Substitutions in a minibinder against General stress protein 69

Target, bacterial General stress protein 69: MIDLASQPLGFGAFKIGRNQKIKYPTAYDLPSEAESARLLNAVLDLGIGYIDTAPAYGLSEERIGQGISHRRQEYILSTKVGEQFIDGESHYDFSAPSINASLDRSLALLQTDYLDIVLIHSSANDVEVLQQTDVVEVLQQRKAKGDIGAIGLSGKTIEAATLSLEWADLLMVEYHLEDRSHEPVILEASKRGMPVVVKKGLSAGHLSPREAIRFLFSNPYVTSLVVGSLNLEHLQQNLTLARQLGEETCLPKKPAYPSPERSPWDQDDPTCT

Starting binder, 74 residues: MTTEEKIQTVKNASETVLAPKTAVKARVKYLVKTGGDKKLIADLEEIADDYSEILDELSEIKYTLKEQLERENQ

Computed backbone of the complex, before any changes:
């Protein structure tokens, strides 16, 4: 089992590989290969040891391989299967030949023979993907072969996340104050000892980044937050806060001034080990 | 503009972007439930993801402005 609990913040590598299909007029510039390498090395130097990427992120996997593969032992490496970004469009293919080819390509681009985490990267038809394709079986075979450490779902629907409790090693879910729909499945994953990684956690429009992180880690069953910032100072601030809140959740709570509503996650569940 | 006014402007922009993201996600959920066209569902999901990226960029601007406000209050 991978030790995600030691990595409360992960780096999402979307912005180093892709800037296409962004409809808002303030699109960012894609970093050069050299700029990406400097950023990735600085991310590791900050102490962020969890890197999340995907084939759908354009040049991202290639940039990671070029920039930090010489430091492979310093990070948990997560990628995805099922979605590719080709000629400015997303394409989905969950057939066994496509999934195996995608994994082989990811290993080559990332310049490694081992993937710590592989997630199914699906659209909103993710229940159909789980029930009508062999993608889970293919991932299980590659894990048994030793190419993959852990498998899971980065999906869209609560139903698919719930189905994945039976096969997944971890879940990646969207979760923030504006979308709390995954809270029941986060609780069930916790009862099964299954890590939960949050994507898009800072996308709660009325919250500041600090407020959004505090909300996320008020849920003691959230394991890690993945953020995709090109700003090292912001990454440092997010990391510092995520570590602090993780420690506070595991420690006996000191008496405080009269406090707000308890979340359902404040129940007397097992504490950190 | 004061830094506080700039922060409020970015918060208002974030709320403006959040509404269409929410509407698109609701439309996707309806189409999935009713067996809608798979390509349309995928296209709308990409649009919802694009809104999330815009919200992320607005979040970065809020960080920078909050840092500026703290320096001004020193």
């Amino acid at each position: 089992m991978i030790d995600l609990a030691s990595q409360p913040l992960g780096f999402g590598a979307f912005k180093i590989g892709r800037n296409q299909k962004i409809k808002y007029p303030t699109a960012y510039d894609l970093p050069s290969e050299a700029e990406s390498a400097r950023l990735l090395n600085a991310v590791l130097d900050l102490g962020i040891g969890y890197i999340d990427t995907a084939p759908a992120y354009g040049l991202s996997e290639e940039r990671i391989g070029q920039g930090i593969s010489h430091r492979r032992q310093e990070y948990i490496l997560s990628t995805k299967v099922g979605e590719q970004f080709i000629d400015g469009e997303s394409h989905y293919d969950f057939s066994a030949p496509s999934i195996n080819a995608s994994l082989d390509r990811s290993l080559a681009l990332l310049q490694t023979d081992y993937l710590d985490i592989v997630l199914i990267h699906s659209s909103a038809n993710d229940v159909e993907v789980l029930q009508q394709t062999d993608v889970v079986e293919v991932l299980q075979q590659r894990k048994a072969k030793g190419d993959i450490g852990a498998i899971g779902l980065s999906g869209k629907t609560i139903e698919a996340a719930t189905l994945s409790l039976e096969w997944a090693d971890l879940l990646m879910v969207e979760y923030h104050l504006e979308d709390r729909s995954h809270e029941p499945v986060i609780l069930e994953a916790s009862k099964r000892g299954m890590p939960v990684v949050v994507k898009k956690g800072l996308s709660a429009g009325h919250l500041s980044p600090r407020e959004a992180i505090r909300f996320l880690f008020s849920n003691p069953y959230v394991t890690s937050l993945v953020v995709g910032s090109l700003n090292l100072e912001h990454l440092q601030q997010n990391l510092t806060l995520a570590r602090q809140l993780g420690e506070e959740t595991c420690l006996p709570k000191k008496p405080a001034y009269p406090s707000p509503e308890r979340s359902p996650w404040d129940q007397d569940d097992p504490t950190c080990t | 503009m004061t830094t506080e006014e700039k922060i409020q402007t970015v918060k208002n922009a974030s709320e403006t972007v959040l509404a269409p993201k929410t509407a698109v996600k609701a439309r996707v959920k309806y189409l999935v439930k009713t067996g809608g066209d798979k390509k349309l569902i995928a296209d709308l999901e990409e649009i919802a993801d694009d809104y999330s990226e815009i919200l992320d960029e607005l979040s970065e601007i809020k960080y920078t402005l909050k840092e500026q406000l703290e320096r001004e209050n020193q």

The site is made largely of target loops, with some helix and strand. It includes the target's basic K15, K156 and K200, its acidic E128, E174 and D179, a loop from L202 to S208 that leads into P209 and R210, and a helix bearing E233, H234, Q237 and N238. The binder meets this surface mainly with its second helix, supported by its first. All structures and outcomes here come from a computational model and remain unverified by measurement.

1. Rank K62→W against the running best, here the starting binder: which binds more strongly? Prediction: the candidate appears stronger. In the binder's second helix, K62 hydrogen bonds to the backbone of target G205 and L207. Tryptophan gives up those bonds and lies against target L207, S208 and P209, while binder L18 gains contact with target H206. A broad ring probably suits this stretch better than a flexible, charged chain. W62 is carried forward.

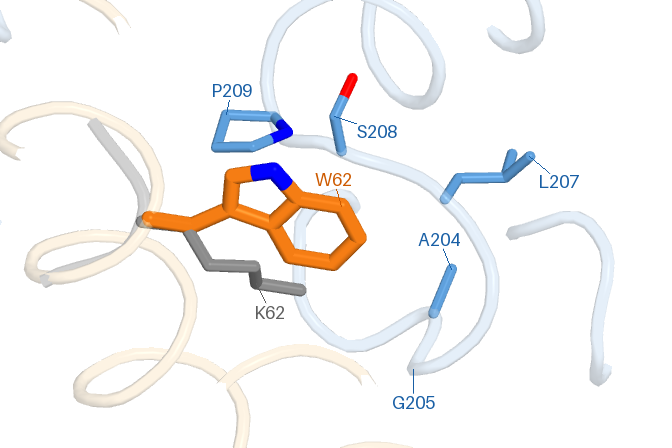
K62→W beside target G205, L207, S208 and P209, with the old side chain gray, the new one orange and target residues blue. Here and below, any dashes link polar atoms that lie close in one sampled model; the discussion ignores those that don't recur across predictions.

2. Is there any binding benefit from D56→T? Prediction: none, it is a liability. D56, midway along the binder's second helix, forms a salt bridge with target K15. Threonine has no charge to offer that lysine, which may explain the loss, although its own placement is uncertain. D56 stays.

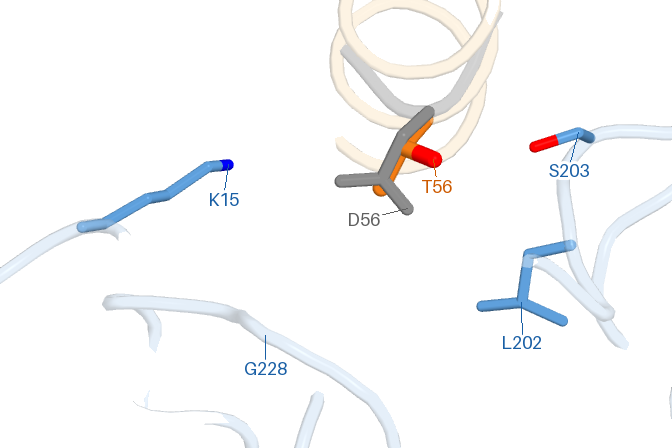
D56→T with target K15, L202, S203 and G228.

3. Does K25→H cost anything in binding? Prediction: no cost, binding holds. From the binder's first helix, K25 makes salt bridges with target E174 and D179. The shorter, mostly neutral histidine only grazes E174, so those bridges seem to add little overall. With no gain, the running best keeps K25.

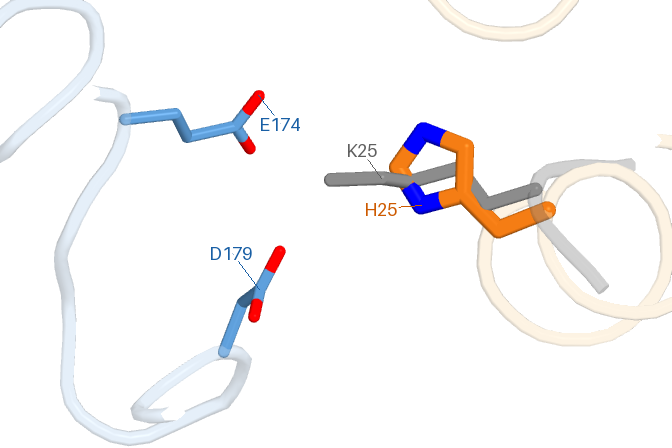
K25→H with target E174 and D179.

4. Does E53→W + E60→Y make this a weaker binder? Prediction: yes, far weaker. In the running best's second helix, E53 rests against target Y24, and E60 both touches and hydrogen bonds to target S229 and H234. Neither new ring can be placed reliably. Lost hydrogen bonds or excess bulk could be responsible, but the effects of the two substitutions cannot be separated. Both glutamates stay.

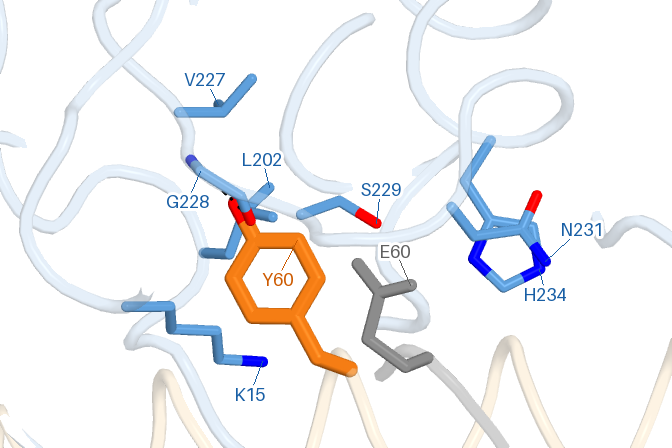
E60→Y with target K15, L202, S229, N231 and H234.

5. Rank A42→I + E67→N against the running best: which binds more strongly? Prediction: the candidate looks stronger. Both positions are in the binder's second helix. A42 has no lasting contact, whereas isoleucine just reaches target S123. E67 hydrogen bonds to target Q237 but sits near the negative charge of target E233; neutral asparagine hydrogen bonds to both. Binder V32 loses contact with target A124, as does binder W62 with target L207. Relief of repulsion and added nonpolar surface are both plausible causes, and neither substitution can take the credit alone. Both are carried forward.

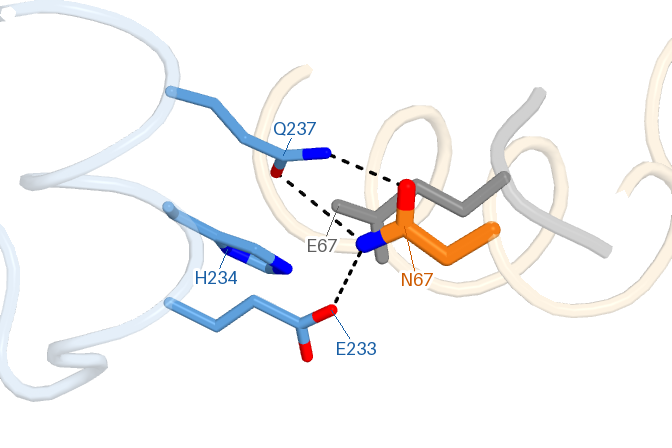
E67→N with target E233, H234 and Q237.

6. Is there any binding benefit from E45→D? Prediction: yes, a large one. E45, early in the binder's second helix, lies against target A124 and K156. Aspartate keeps those contacts and adds a salt bridge with K156 and a hydrogen bond to target S123. The charge is the same, so the shorter chain probably positions its carboxylate better. Elsewhere, binder V32 regains target A124 and binder I42 meets target Y92, while binder E53 leaves target Y24 and binder E46 comes near target E83. D45 joins the running best.

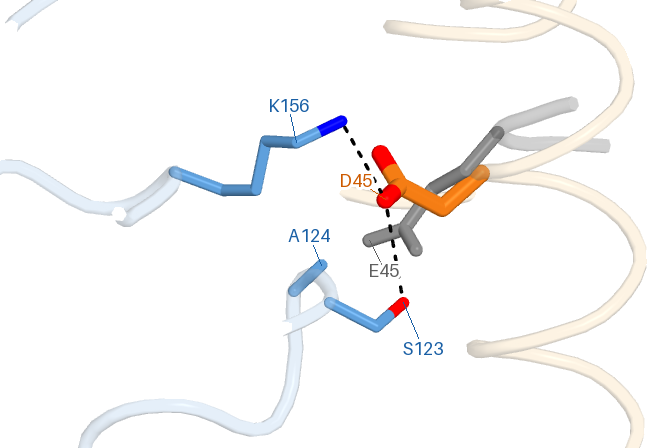
E45→D with target S123, A124 and K156.

7. Does E46→Q cost anything in binding? Prediction: no, binding holds steady. E46, in the binder's second helix, lies near target E83, another acid. Glutamine removes that pairing of like charges and brushes target S90, while binder E57 loses contact with target A27. The repulsion may be mild, or its relief may be offset. E46 stays.

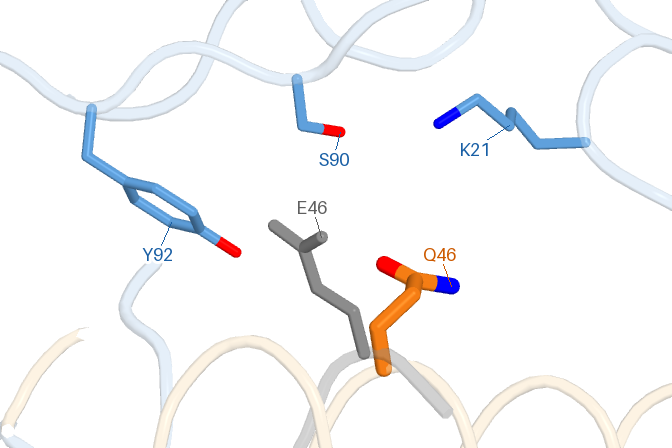
E46→Q with target K21, S90 and Y92.

8. Does K66→E make this a weaker binder? Prediction: no, a stronger one. Late in the binder's second helix, K66 has no consistent partner, whereas glutamate forms a salt bridge with target R210. Binder E46 also ceases to sit near target E83, and binder E57 loses target A27. Reversing the charge could help by attracting the arginine, by removing a positive charge from its neighborhood, or both. E66 is carried forward.

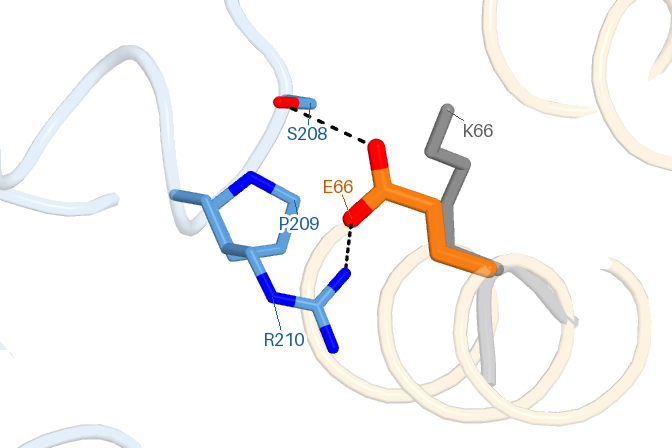
K66→E with target S208, P209 and R210.

9. Rank E15→N against the running best: which binds more strongly? Prediction: neither, they look equivalent. E15, in the binder's first helix, rests against target H206 and hydrogen bonds to it. Asparagine does the same, suggesting that a polar group is enough here without a charge. E15 stays.

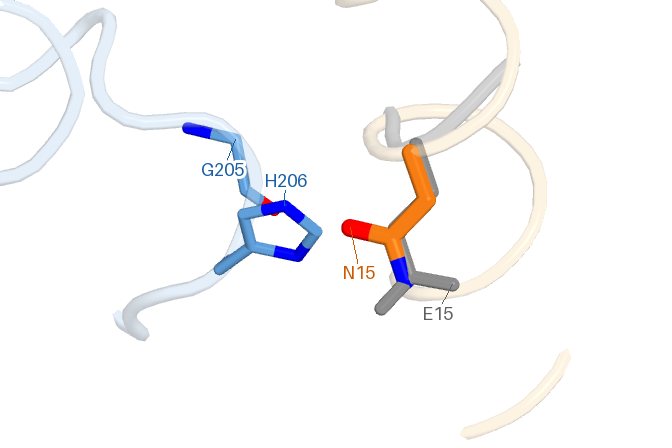
E15→N with target G205 and H206.

10. Is there any binding benefit from E70→D? Prediction: no benefit, no harm. Near the end of the binder's second helix, either acid forms a salt bridge with target R210. Binder E53 also gains contact with target I22. The long, flexible arginine can presumably accommodate either reach. The running best keeps E70.

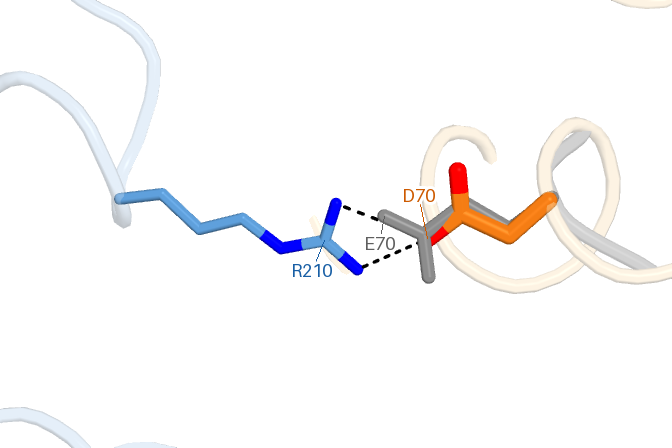
E70→D with target R210.

11. Does Y63→R cost anything in binding? Prediction: no, binding is about the same. From the binder's second helix, Y63 nestles among target P209, R210, H234, Q237 and N238, hydrogen bonding to N238. Arginine still lies against P209, H234 and Q237 and hydrogen bonds to Q237 and N238, though binder N67 loses a hydrogen bond to target R210. A long chain with a polar tip seems able to do much of the tyrosine's work. Y63 stays.

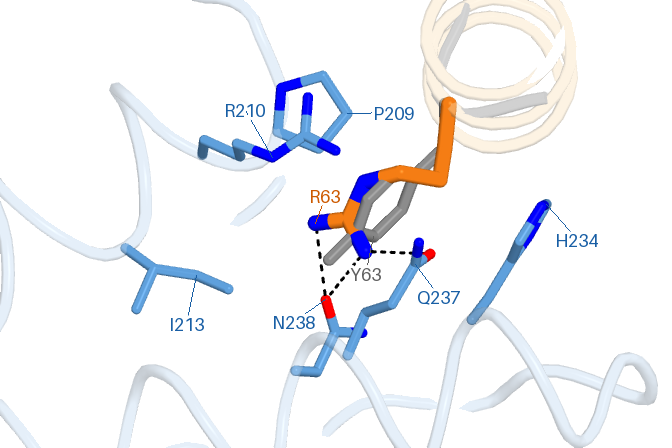
Y63→R with target P209, R210, H234, Q237 and N238.

12. Does E66→Q make this a weaker binder? Prediction: no, binding is essentially unchanged. The salt bridge from binder E66 to target R210 disappears, and glutamine only skims target S208, P209 and R210. This suggests that the gain from K66→E owes more to removing the lysine than to forming the bridge. E66 stays.

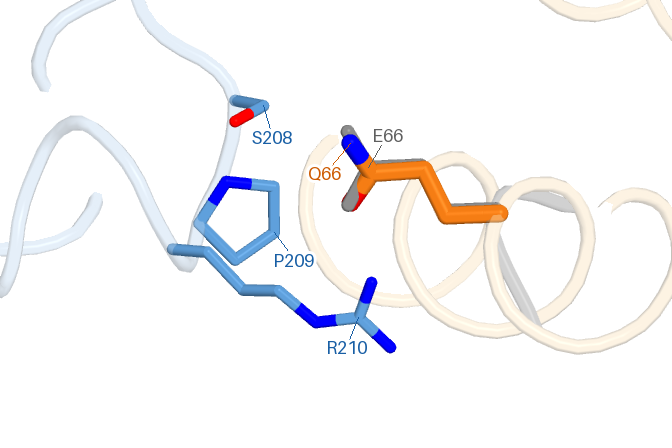
E66→Q with target S208, P209 and R210.

13. Rank D50→P against the running best: which binds more strongly? Prediction: the running best does. Both residues make only faint contact with target K21, so the contacts do not explain the loss. Position 50 lies within the binder's second helix, and proline, which cannot donate a backbone hydrogen bond, probably disturbs that helix. D50 stays.

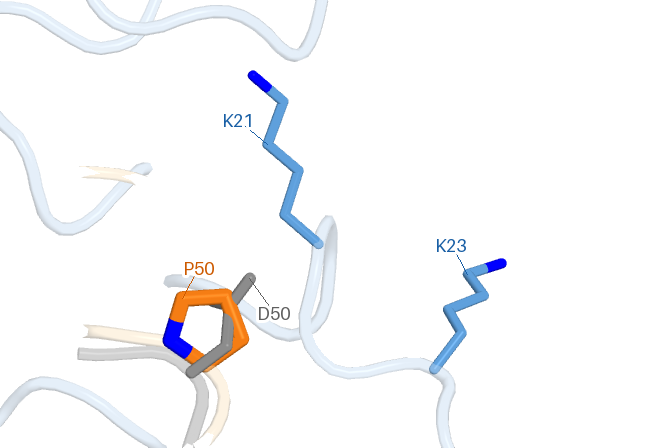
D50→P with target K21 and K23.

14. Is there any binding benefit from T64→E? Prediction: neither benefit nor harm. T64, in the binder's second helix, hydrogen bonds to target H234. Glutamate keeps that bond but brings a negative charge near target E233, apparently at little net cost. T64 stays.

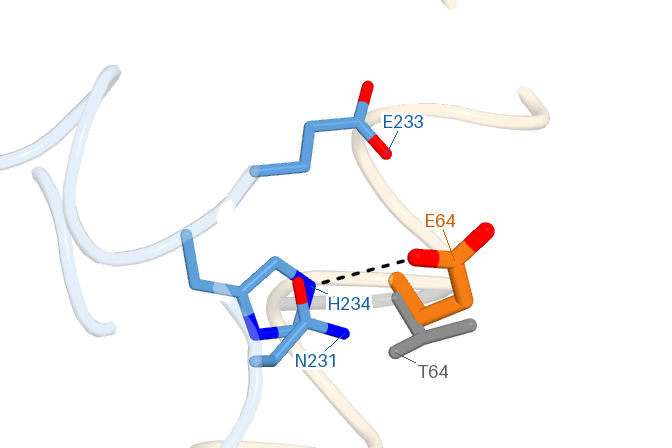
T64→E with target N231, E233 and H234.

The overall best design carries A42→I + E45→D + K62→W + K66→E + E67→N and is predicted to bind far more strongly than the start.

Final binder: MTTEEKIQTVKNASETVLAPKTAVKARVKYLVKTGGDKKLIIDLDEIADDYSEILDELSEIWYTLENQLERENQ

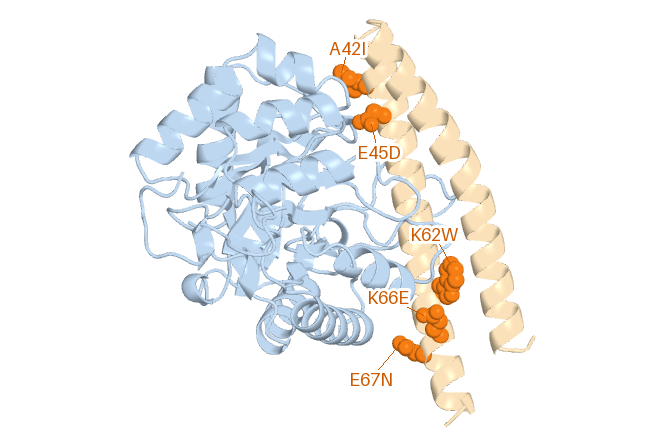
The whole final complex, with the target pale blue, the binder pale orange and side chains that differ from the start as orange spheres.

For this target, the predictions favor a helix that presents acids to the target's lysines. Binder D45 pairs with target K156, binder D49 with target K156 and K200, and binder D56 and E57 with target K15. Aspartate is strongly favored over glutamate at position 45 and is preferred to threonine at 56, while the roles of 49 and 57 rest on modelled contacts alone.

Farther along, the predictions favor large side chains around target P209: tryptophan at binder position 62, and tyrosine or arginine at 63. Facing target R210, position 66 does equally well with glutamate or glutamine, and 70 accepts either acid. Nonpolar I42 and neutral, polar N67 are favored as a pair. The binder also tolerates the polar replacements tried at 15, 25, 46 and 64.

The choices to avoid in the binder, by these predictions, are lysine at 62 or 66, threonine in place of the acid at 56, bulky aromatic rings at 53 and 60 together, and proline at 50, within the helix that carries most of the interface.